# Fitting an antibody to the helices and loop of a monooxygenase

A protein surface that mixes charged and nonpolar groups poses a problem of exchange: a binder must cover the hydrocarbon while compensating any polar groups it strips of water. The site studied here, on an antibiotic biosynthesis monooxygenase from Actinomycetota, was such a surface, built from helical segments and a short loop.

Target sequence: MVGVLARFEFIAGHEEEISRFFAEGRAIVEGQPVSTGWYAARLGPTTYAAFAVFATEADRDGLLAAGGPVLSKTYGHLFAVPPTFDKADIVEHRTPAPVE

Starting antibody Fv: VH: DVQLQESGPSLVKPSQTLSLTCSVTGDSLSRYLWSWIRKFPGNRLEYMGYVLISGTTNYNPSLKSRISITRDTSKNQYYLDLNSVTTEDTATYYCANQGRGYWGQGTLVTVSA VL: DIVLTQSPATLSVTPGNSVSLSCRASQSVGSNLHWYQQKSHESPRLLIKAASTRVSGIPSRFSGSGSGTDFTLSINSVETEDFGMYFCQQLNLNSMTFGGGTKLEIK

Co-folded model of the target and the binder:
């Protein structure tokens, strides 16, 4: 079980576009459905992170390679600095039953 | 809950543009990839392309010069235009919510003189 | 482009027996391999996603296995409603492809 931590710093004043970026990021994850968990979180006014979980490195690396260009084509102008992607091994996890 | 329905003409003449509409109910276009797939006589499936709500598209390279996929969020619809059709474009056309496994019922389009 | 090759093209089976359908990818897809069933005059129905995850509402007699390039759909104790076409699919966002299908028919 592996993951990736993505970190984003956006230019100020683009809240609606940032919201669309993450909504379409979710659509990308649904459209190549190899992730077993995906979260996007706001840490500050322009600071965001996402964490995604995968069964294998091949699934993680494949989704990053396929999905990154799709999003950067439309939203790349929003980044104040290039995003970072830290690959991780999952050392512990707990996934409770779906709330719904 | 989610339903997709294809609509458009069942007969198109060679060299014309095939135009189809997918109407989506039970969900918004905004959070998913929306695709077109076709099934040829003989049961071969071909993926045609997808659109995101932003208008970002990705197309099968074999169709790239002839295909356009667009959307209208106010109508909760997305569209296929396939230009310069030939009899080899005769197929059943499906719209689908990519990755979720929801497909329309399909519509047969025949291309003939 | 990633080519998916399904075999056999046709599989004849007596109800009650079990079968396995093969899908081979021209290059590794990890677990990005999905299985559909399509009966005559119906839309495709997703059975298995991500190689082995059975979709909600799909009978437990359907199971998927494999990773990388070699994948199998297994149907234990085939029922009469299971006859029809089966397709594998991979969903790389830049190269989405289907296999050629396997027809499951009554022997």
């Amino acid at each position: 079980m592996v993951g990736v931590l993505a970190r984003f710093e956006f230019i100020a004043g683009h809240e609606e576009e940032i919201s669309r970026f993450f909504a379409e990021g979710r659509a990308i994850v649904e459209g190549q459905p190899v992730s077993t968990g995906w979260y996007a979180a706001r840490l500050g006014p322009t600071t965001y992170a996402a964490f995604a979980v995968f069964a294998t490195e091949a699934d993680r690396d494949g989704l990053l390679a396929a999905g990154g260009p799709v999003l950067s084509k439309t939203y790349g102008h929003l980044f104040a600095v290039p995003p970072t992607f830290d690959k991780a091994d999952i050392v512990e996890h707990r996934t409770p039953a779906p709330v719904e | 809950d989610v339903q997709l329905q294809e609509s458009g003409p069942s007969l198109v003449k060679p060299s014309q543009t095939l135009s189809l509409t997918c109407s989506v109910t039970g969900d918004s276009l905004s959070r998913y990839l929306w695709s077109w797939i076709r099934k040829f006589p003989g049961n071969r499936l071909e993926y045609m392309g997808y659109v995101l709500i932003s208008g970002t598209t990705n197309y099968n390279p074999s169709l790239k010069s002839r295909i356009s996929i667009t959307r209208d969020t106010s109508k909760n619809q997305y569209y296929l235009d396939l230009n310069s059709v030939t009899t080899e474009d005769t197929a059943t056309y499906y719209c689908a919510n990519q990755g979720r496994g929801y497909w329309g019922q399909g519509t047969l389009v025949t291309v003939s003189a | 482009d990633i080519v998916l090759t399904q075999s056999p093209a046709t599989l004849s089976v007596t109800p009650g027996n079990s079968v396995s359908l093969s899908c081979r990818a021209s290059q590794s897809v990890g677990s990005n391999l999905h299985w559909y069933q399509q009966k005559s005059h119906e839309s495709p129905r997703l059975l298995i996603k991500a190689a082995s995850t059975r979709v909600s509402g799909i009978p437990s007699r359907f199971s998927g296995s494999g990773s990388g390039t070699d994948f199998t759909l297994s149907i234990n104790s085939v029922e009469t409603e299971d006859f029809g076409m089966y397709f594998c699919q991979q969903l790389n966002l830049n190269s989405m492809t289907f296999g050629g299908g396997t027809k499951l028919e009554i022997k």

All structures and binding outcomes were computed, and no affinity was measured. The prefixes H: and L: mark the antibody's heavy and light chains, and residues without a prefix belong to the target. Numbering runs sequentially along each chain. Each replacement was made in the best design so far, called the parent.

## Trial 1. Leucine in place of H:Ser54

H:Ser54, in CDR-H2, hydrogen-bonded to Glu24 through both side chain and backbone. With leucine there, the design was predicted to come out far behind the parent. Leucine kept the backbone bond and lay against Arg20 and Glu24, while H:Thr56 gained a bond to Glu24. Even so, hydrocarbon was probably a poor substitute for a hydroxyl beside this carboxylate.

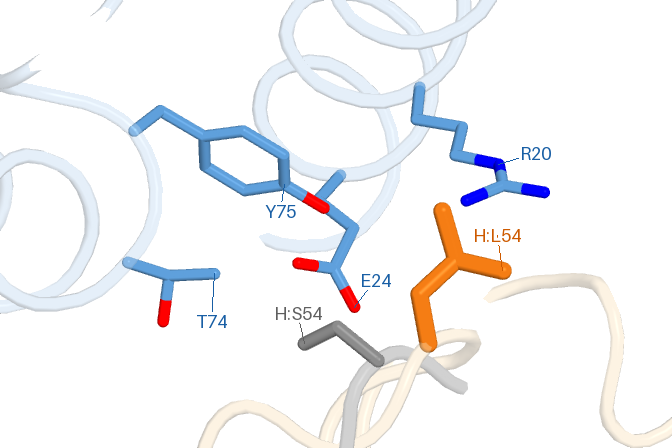
Leucine in place of H:Ser54 near Arg20 and Glu24, with the old side chain gray, the new one orange and target residues blue. These views use one predicted model apiece and draw its polar contacts as dashes; the description keeps to bonds found in a majority of the models.

## Trial 2. Leucine in place of L:Asn94

L:Asn94, in CDR-L3, formed a hydrogen bond to the backbone of Ala66. Leucine was predicted to help binding, and this design became the parent. The bond gave way to nonpolar contact with the same alanine. Covering that small hydrophobic residue was apparently worth more than a polar bond that water could also supply.

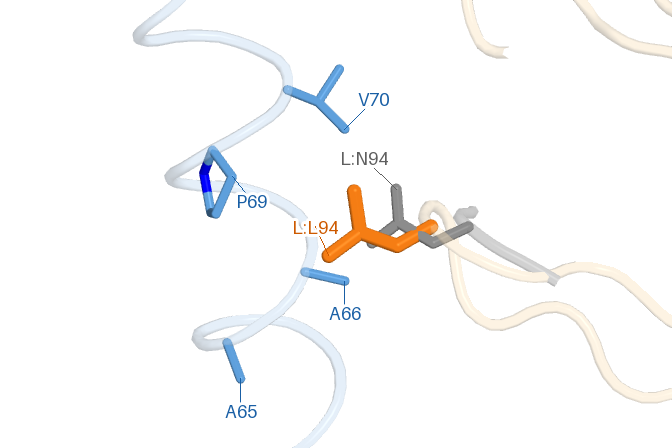
Leucine in place of L:Asn94, beside Ala65, Ala66 and Val70.

## Trial 3. Phenylalanine in place of H:Thr56

H:Thr56, in CDR-H2, was hydrogen-bonded to Thr74. Compared with the parent, phenylalanine produced tighter predicted binding and was carried forward. The ring rested on Val70 and Lys73, whose methylene groups offer a nonpolar surface, and burying this patch plausibly repaid the lost bond. Elsewhere, L:Asn32 gained a hydrogen bond to Gln32, and H:Ile53 lost its backbone bond to Glu24.

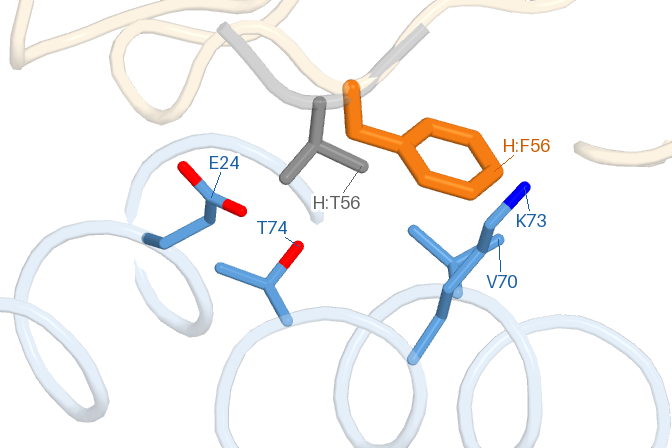
Phenylalanine in place of H:Thr56, with Val70, Lys73 and Thr74.

## Trial 4. Proline in place of H:Gly99

H:Gly99, in CDR-H3, only grazed Glu30, Gly31 and Pro33. The computed verdict on proline was reduced binding. Its ring pressed against Glu30 and Pro33, but the losses elsewhere included the salt bridge from neighboring H:Arg100 to Glu30. Proline restricts the backbone and may have denied this short loop a shape that glycine allowed.

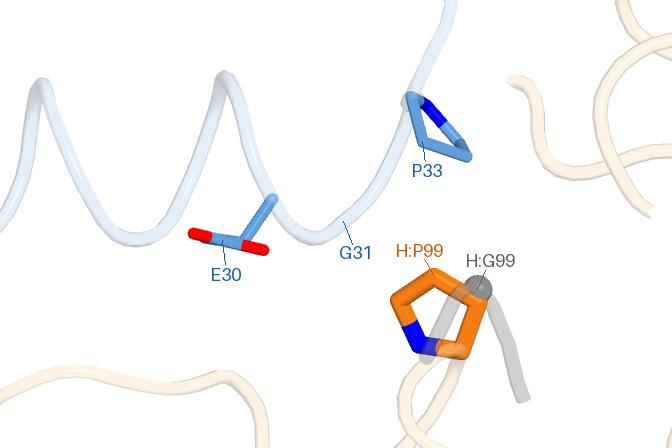
Proline in place of H:Gly99, facing Glu30, Gly31 and Pro33.

## Trial 5. Glutamine in place of L:Asn32

L:Asn32, in CDR-L1, hydrogen-bonded to the target's Gln32 and leaned on Val34. The glutamine variant was expected to fall behind the parent. It preserved both interactions, although L:Leu93 lost touch with Leu63. The extra methylene may have disturbed a close fit, but the local contacts offered no clear explanation.

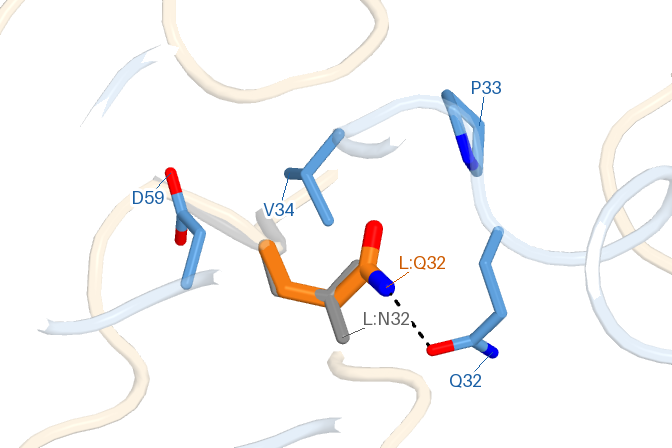
Glutamine in place of L:Asn32, near the target's Gln32 and Val34.

## Trial 6. Lysine in place of L:Leu94

The leucine introduced in trial 2 lay against Ala66. For this binder, lysine was predicted to hinder binding. It still reached Ala66, but its charge found no partner, and several contacts shifted elsewhere. Taken with the original asparagine, this suggested that the position preferred a wholly nonpolar side chain.

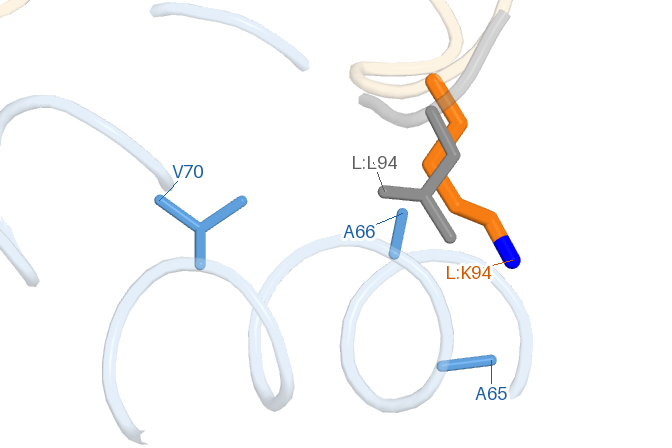
Lysine in place of L:Leu94, beside Ala65, Ala66 and Val70.

## Trial 7. Leucine in place of L:Gly30

L:Gly30, in CDR-L1, made only slight contact with Ala58 and Asp59. Leucine produced much looser predicted binding than the parent. It met Ala58, while L:Leu93 came away from Leu63 and L:Leu94 from Ala66. The added bulk may have displaced the light chain from more useful packing.

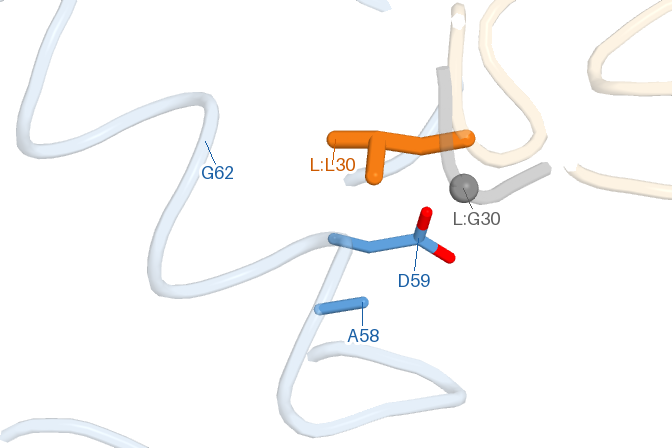
Leucine in place of L:Gly30, opposite Ala58, Asp59 and Gly62.

## Trial 8. Valine in place of L:Asn32

The parent's asparagine bonded to Gln32 and touched Val34. The modelled verdict on valine was reduced binding. Valine contacted both residues but could offer no side-chain hydrogen bond, and the salt bridge from H:Arg100 to Glu30 also disappeared. Since glutamine had kept the hydrogen bond and still fared worse, asparagine's shape probably mattered along with its polarity.

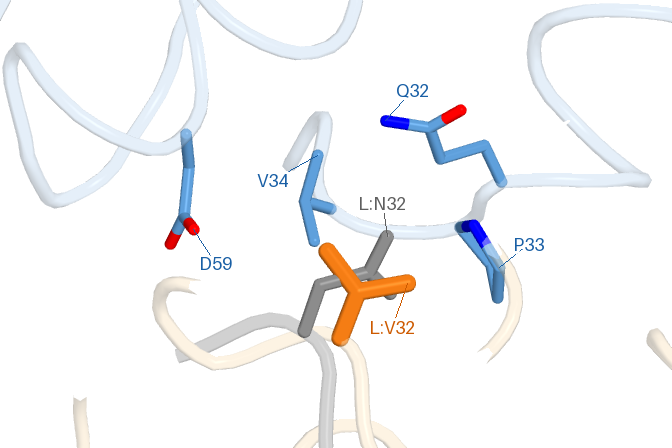
Valine in place of L:Asn32, with the target's Gln32, Pro33 and Val34.

## Trial 9. Valine in place of L:Leu91

L:Leu91, in CDR-L3, hydrogen-bonded to Gln32 through its backbone. Valine was predicted to leave the design far behind the parent. The shorter residue merely brushed Gly31, Gln32 and Pro33, and the backbone bond was lost, as were those from L:Asn32 to Gln32 and H:Arg100 to Glu30. Branching close to the main chain may have changed how CDR-L3 met the target loop.

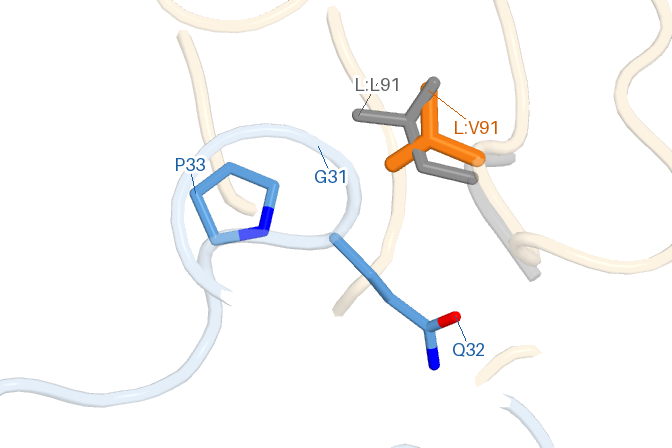
Valine in place of L:Leu91, near Gly31, Gln32 and Pro33.

## Trial 10. Tryptophan in place of H:Arg31

H:Arg31, in CDR-H1, lay against Arg26, bringing like charges together. Tryptophan was predicted to hinder binding. It kept the contact with Arg26 and removed the apparent repulsion, so the contacts did not account for the result. Arginine's charge may have been useful near the acidic Glu30.

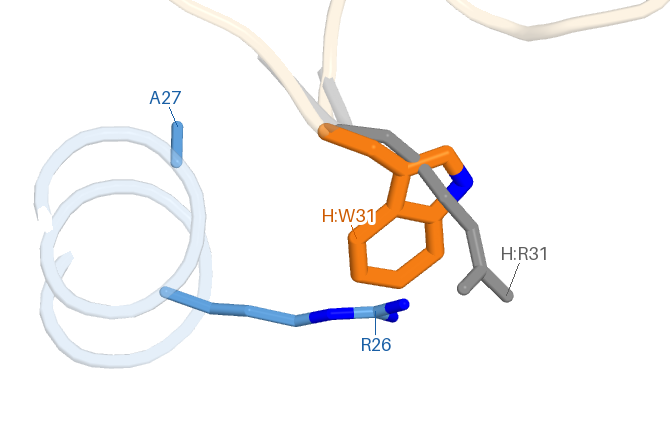
Tryptophan in place of H:Arg31, beside Arg26 and Ala27.

## Trial 11. Tyrosine in place of L:Gly30

This glycine sat at the edge of contact with Ala58 and Asp59. Against the parent, tyrosine gave much looser computed binding. Its ring reached Ala58 and Gly62, but L:Leu93 again separated from Leu63. Aromatic and aliphatic replacements had now behaved alike, suggesting a lack of room or a need for glycine's backbone freedom.

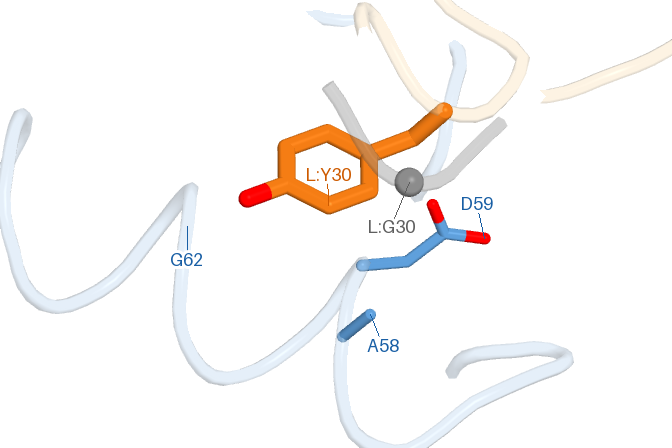
Tyrosine in place of L:Gly30, opposite Ala58, Asp59 and Gly62.

## Trial 12. Phenylalanine in place of L:Asn32

Asparagine still supplied the hydrogen bond to Gln32 and the contact with Val34. The predicted verdict on phenylalanine was greatly reduced binding. The ring spread across Gln32, Val34, Asp59, Gly62 and Leu63, while L:Ala50 lost Pro33 and L:Leu93 lost Leu63. It probably crowded its neighbors and covered polar groups without bonding to them. Of the residues tried here, the compact amide fitted best.

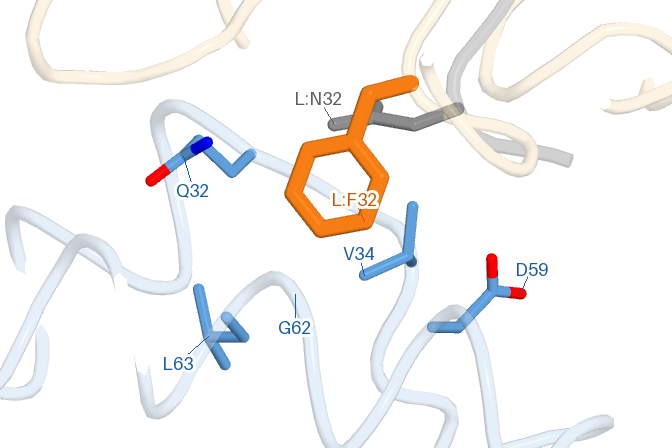
Phenylalanine in place of L:Asn32, among the target's Gln32, Val34, Asp59 and Leu63.

## Trial 13. Lysine in place of H:Arg100

H:Arg100, in CDR-H3, lay against Glu30 and formed a salt bridge with it. The lysine variant was predicted to come out ahead and became the new parent. Lysine retained both interactions, while L:Asn32 lost its hydrogen bond to Gln32, which was therefore apparently dispensable. The smaller charged group may have fitted more easily, though the contacts did not explain the gain.

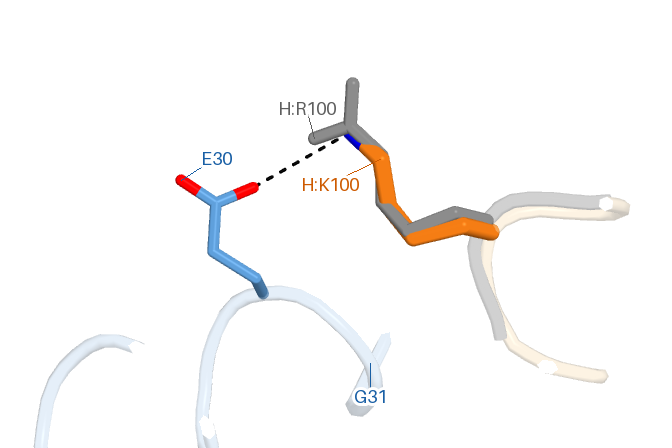
Lysine in place of H:Arg100, beside Glu30 and Gly31.

## Trial 14. Methionine in place of H:Phe56

The phenylalanine from trial 3 covered Val70 and Lys73. Methionine was expected to hinder binding. It touched Glu24, Val70, Leu71 and Thr74 but left Lys73, and H:Ser54 lost its contact with Thr74 and Tyr75. A flat, rigid ring seemed to suit this patch better than either a flexible chain or the original small threonine.

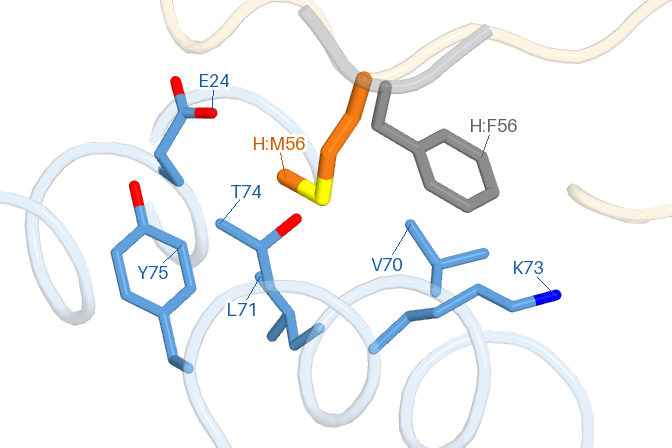
Methionine in place of H:Phe56, with Glu24, Val70, Leu71, Lys73 and Thr74.

## Trial 15. Proline in place of L:Leu93

L:Leu93, in CDR-L3, nestled among Ile28, Gln32, Leu63 and Ala66. Compared with the parent, proline produced looser predicted binding. It kept the other partners but no longer reached Ile28, and contacts shifted in CDR-H2. Leucine's length was probably needed to fill this largely hydrophobic site, although proline's backbone constraint may also have contributed.

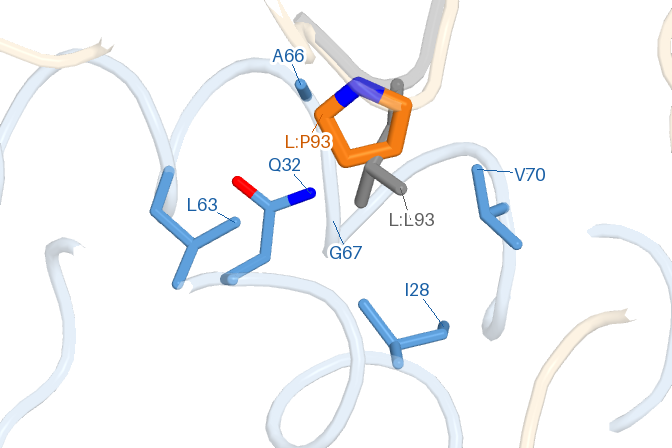
Proline in place of L:Leu93, among Ile28, Gln32, Leu63 and Ala66.

## Trial 16. Leucine in place of L:Gly30

The replacement from trial 7 was repeated in the parent carrying H:Lys100, where the glycine still skimmed Ala58 and Asp59. The computed verdict was greatly reduced binding. Leucine again met Ala58, but this time L:Leu93 lost Ile28, and H:Ser54 lost Thr74 and Tyr75. Every enlargement of this glycine had cost L:Leu93 some packing, consistent with bulk here unseating the interface.

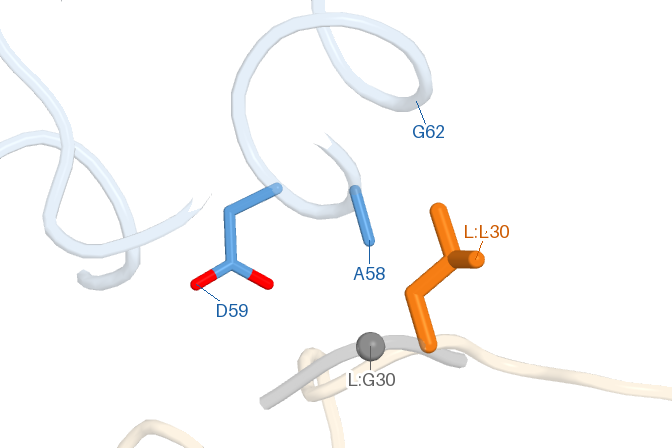
Leucine in place of L:Gly30, near Ala58, Asp59 and Gly62.

## Trial 17. Arginine in place of H:Leu52

H:Leu52, in CDR-H2, rested against Glu24 and Ile28. Arginine was predicted to put the design far behind the parent. No reliable model of the complex emerged, so its contacts could not be assigned. Although Glu24 offered an opposite charge, a long cationic side chain may have been hard to accommodate beside Ile28.

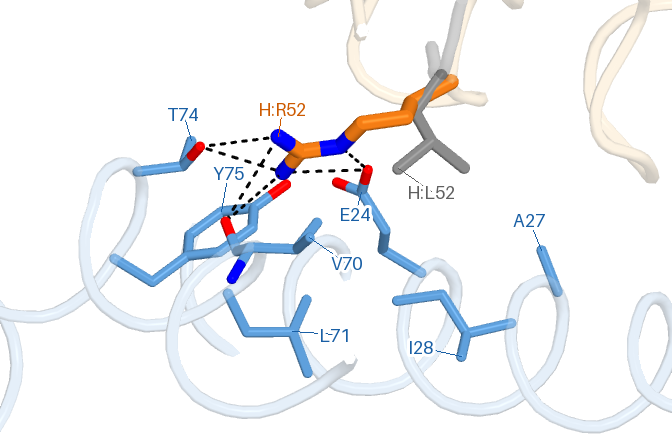
Arginine in place of H:Leu52, shown with Glu24, Ala27 and Ile28.

## The resulting antibody

The best design was that of trial 13, combining L:Leu94, H:Phe56 and H:Lys100. Its predicted binding was far better than that of the starting antibody, and its interface was modelled with confidence.

Final sequence: VH: DVQLQESGPSLVKPSQTLSLTCSVTGDSLSRYLWSWIRKFPGNRLEYMGYVLISGFTNYNPSLKSRISITRDTSKNQYYLDLNSVTTEDTATYYCANQGKGYWGQGTLVTVSA VL: DIVLTQSPATLSVTPGNSVSLSCRASQSVGSNLHWYQQKSHESPRLLIKAASTRVSGIPSRFSGSGSGTDFTLSINSVETEDFGMYFCQQLNLLSMTFGGGTKLEIK

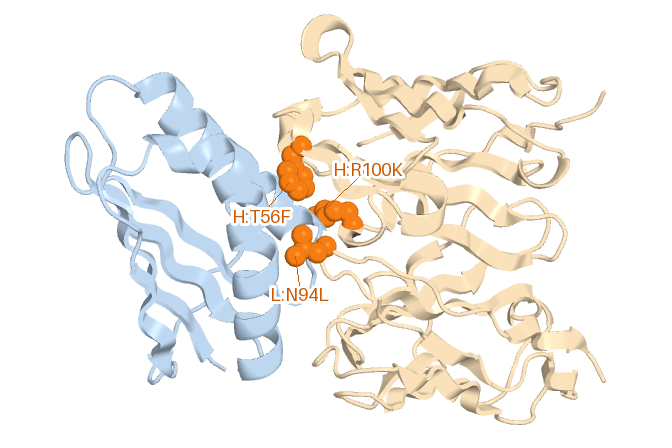
The whole final complex, with the target pale blue, the antibody pale orange and the side chains that differ from the start as orange spheres.

## What the target wanted

The predictions favored nonpolar side chains on the hydrophobic parts of the helices: an aromatic ring at H:56 over Val70 and Lys73, and leucines at H:52, L:93 and L:94 against Ile28, Leu63 and Ala66.

At the acidic residues they favored polar partners. Serine at H:54 bonded to Glu24, and lysine was preferred to arginine at H:100 opposite Glu30, which also paired with H:Arg31 in the final model. L:Ser31 bonded to Asp59, though it was never varied. Along the target loop, the preferred residues were a compact asparagine at L:32 beside Val34 and leucine at L:91, whose backbone bonded to Gln32.

The predictions argued against enlarging L:Gly30 or L:Asn32, placing proline at H:99 or L:93, putting positive charge at H:52 or L:94, and exchanging H:Ser54 or H:Arg31 for large hydrophobes. Above all, they disfavored new contact bought by disturbing the existing fit.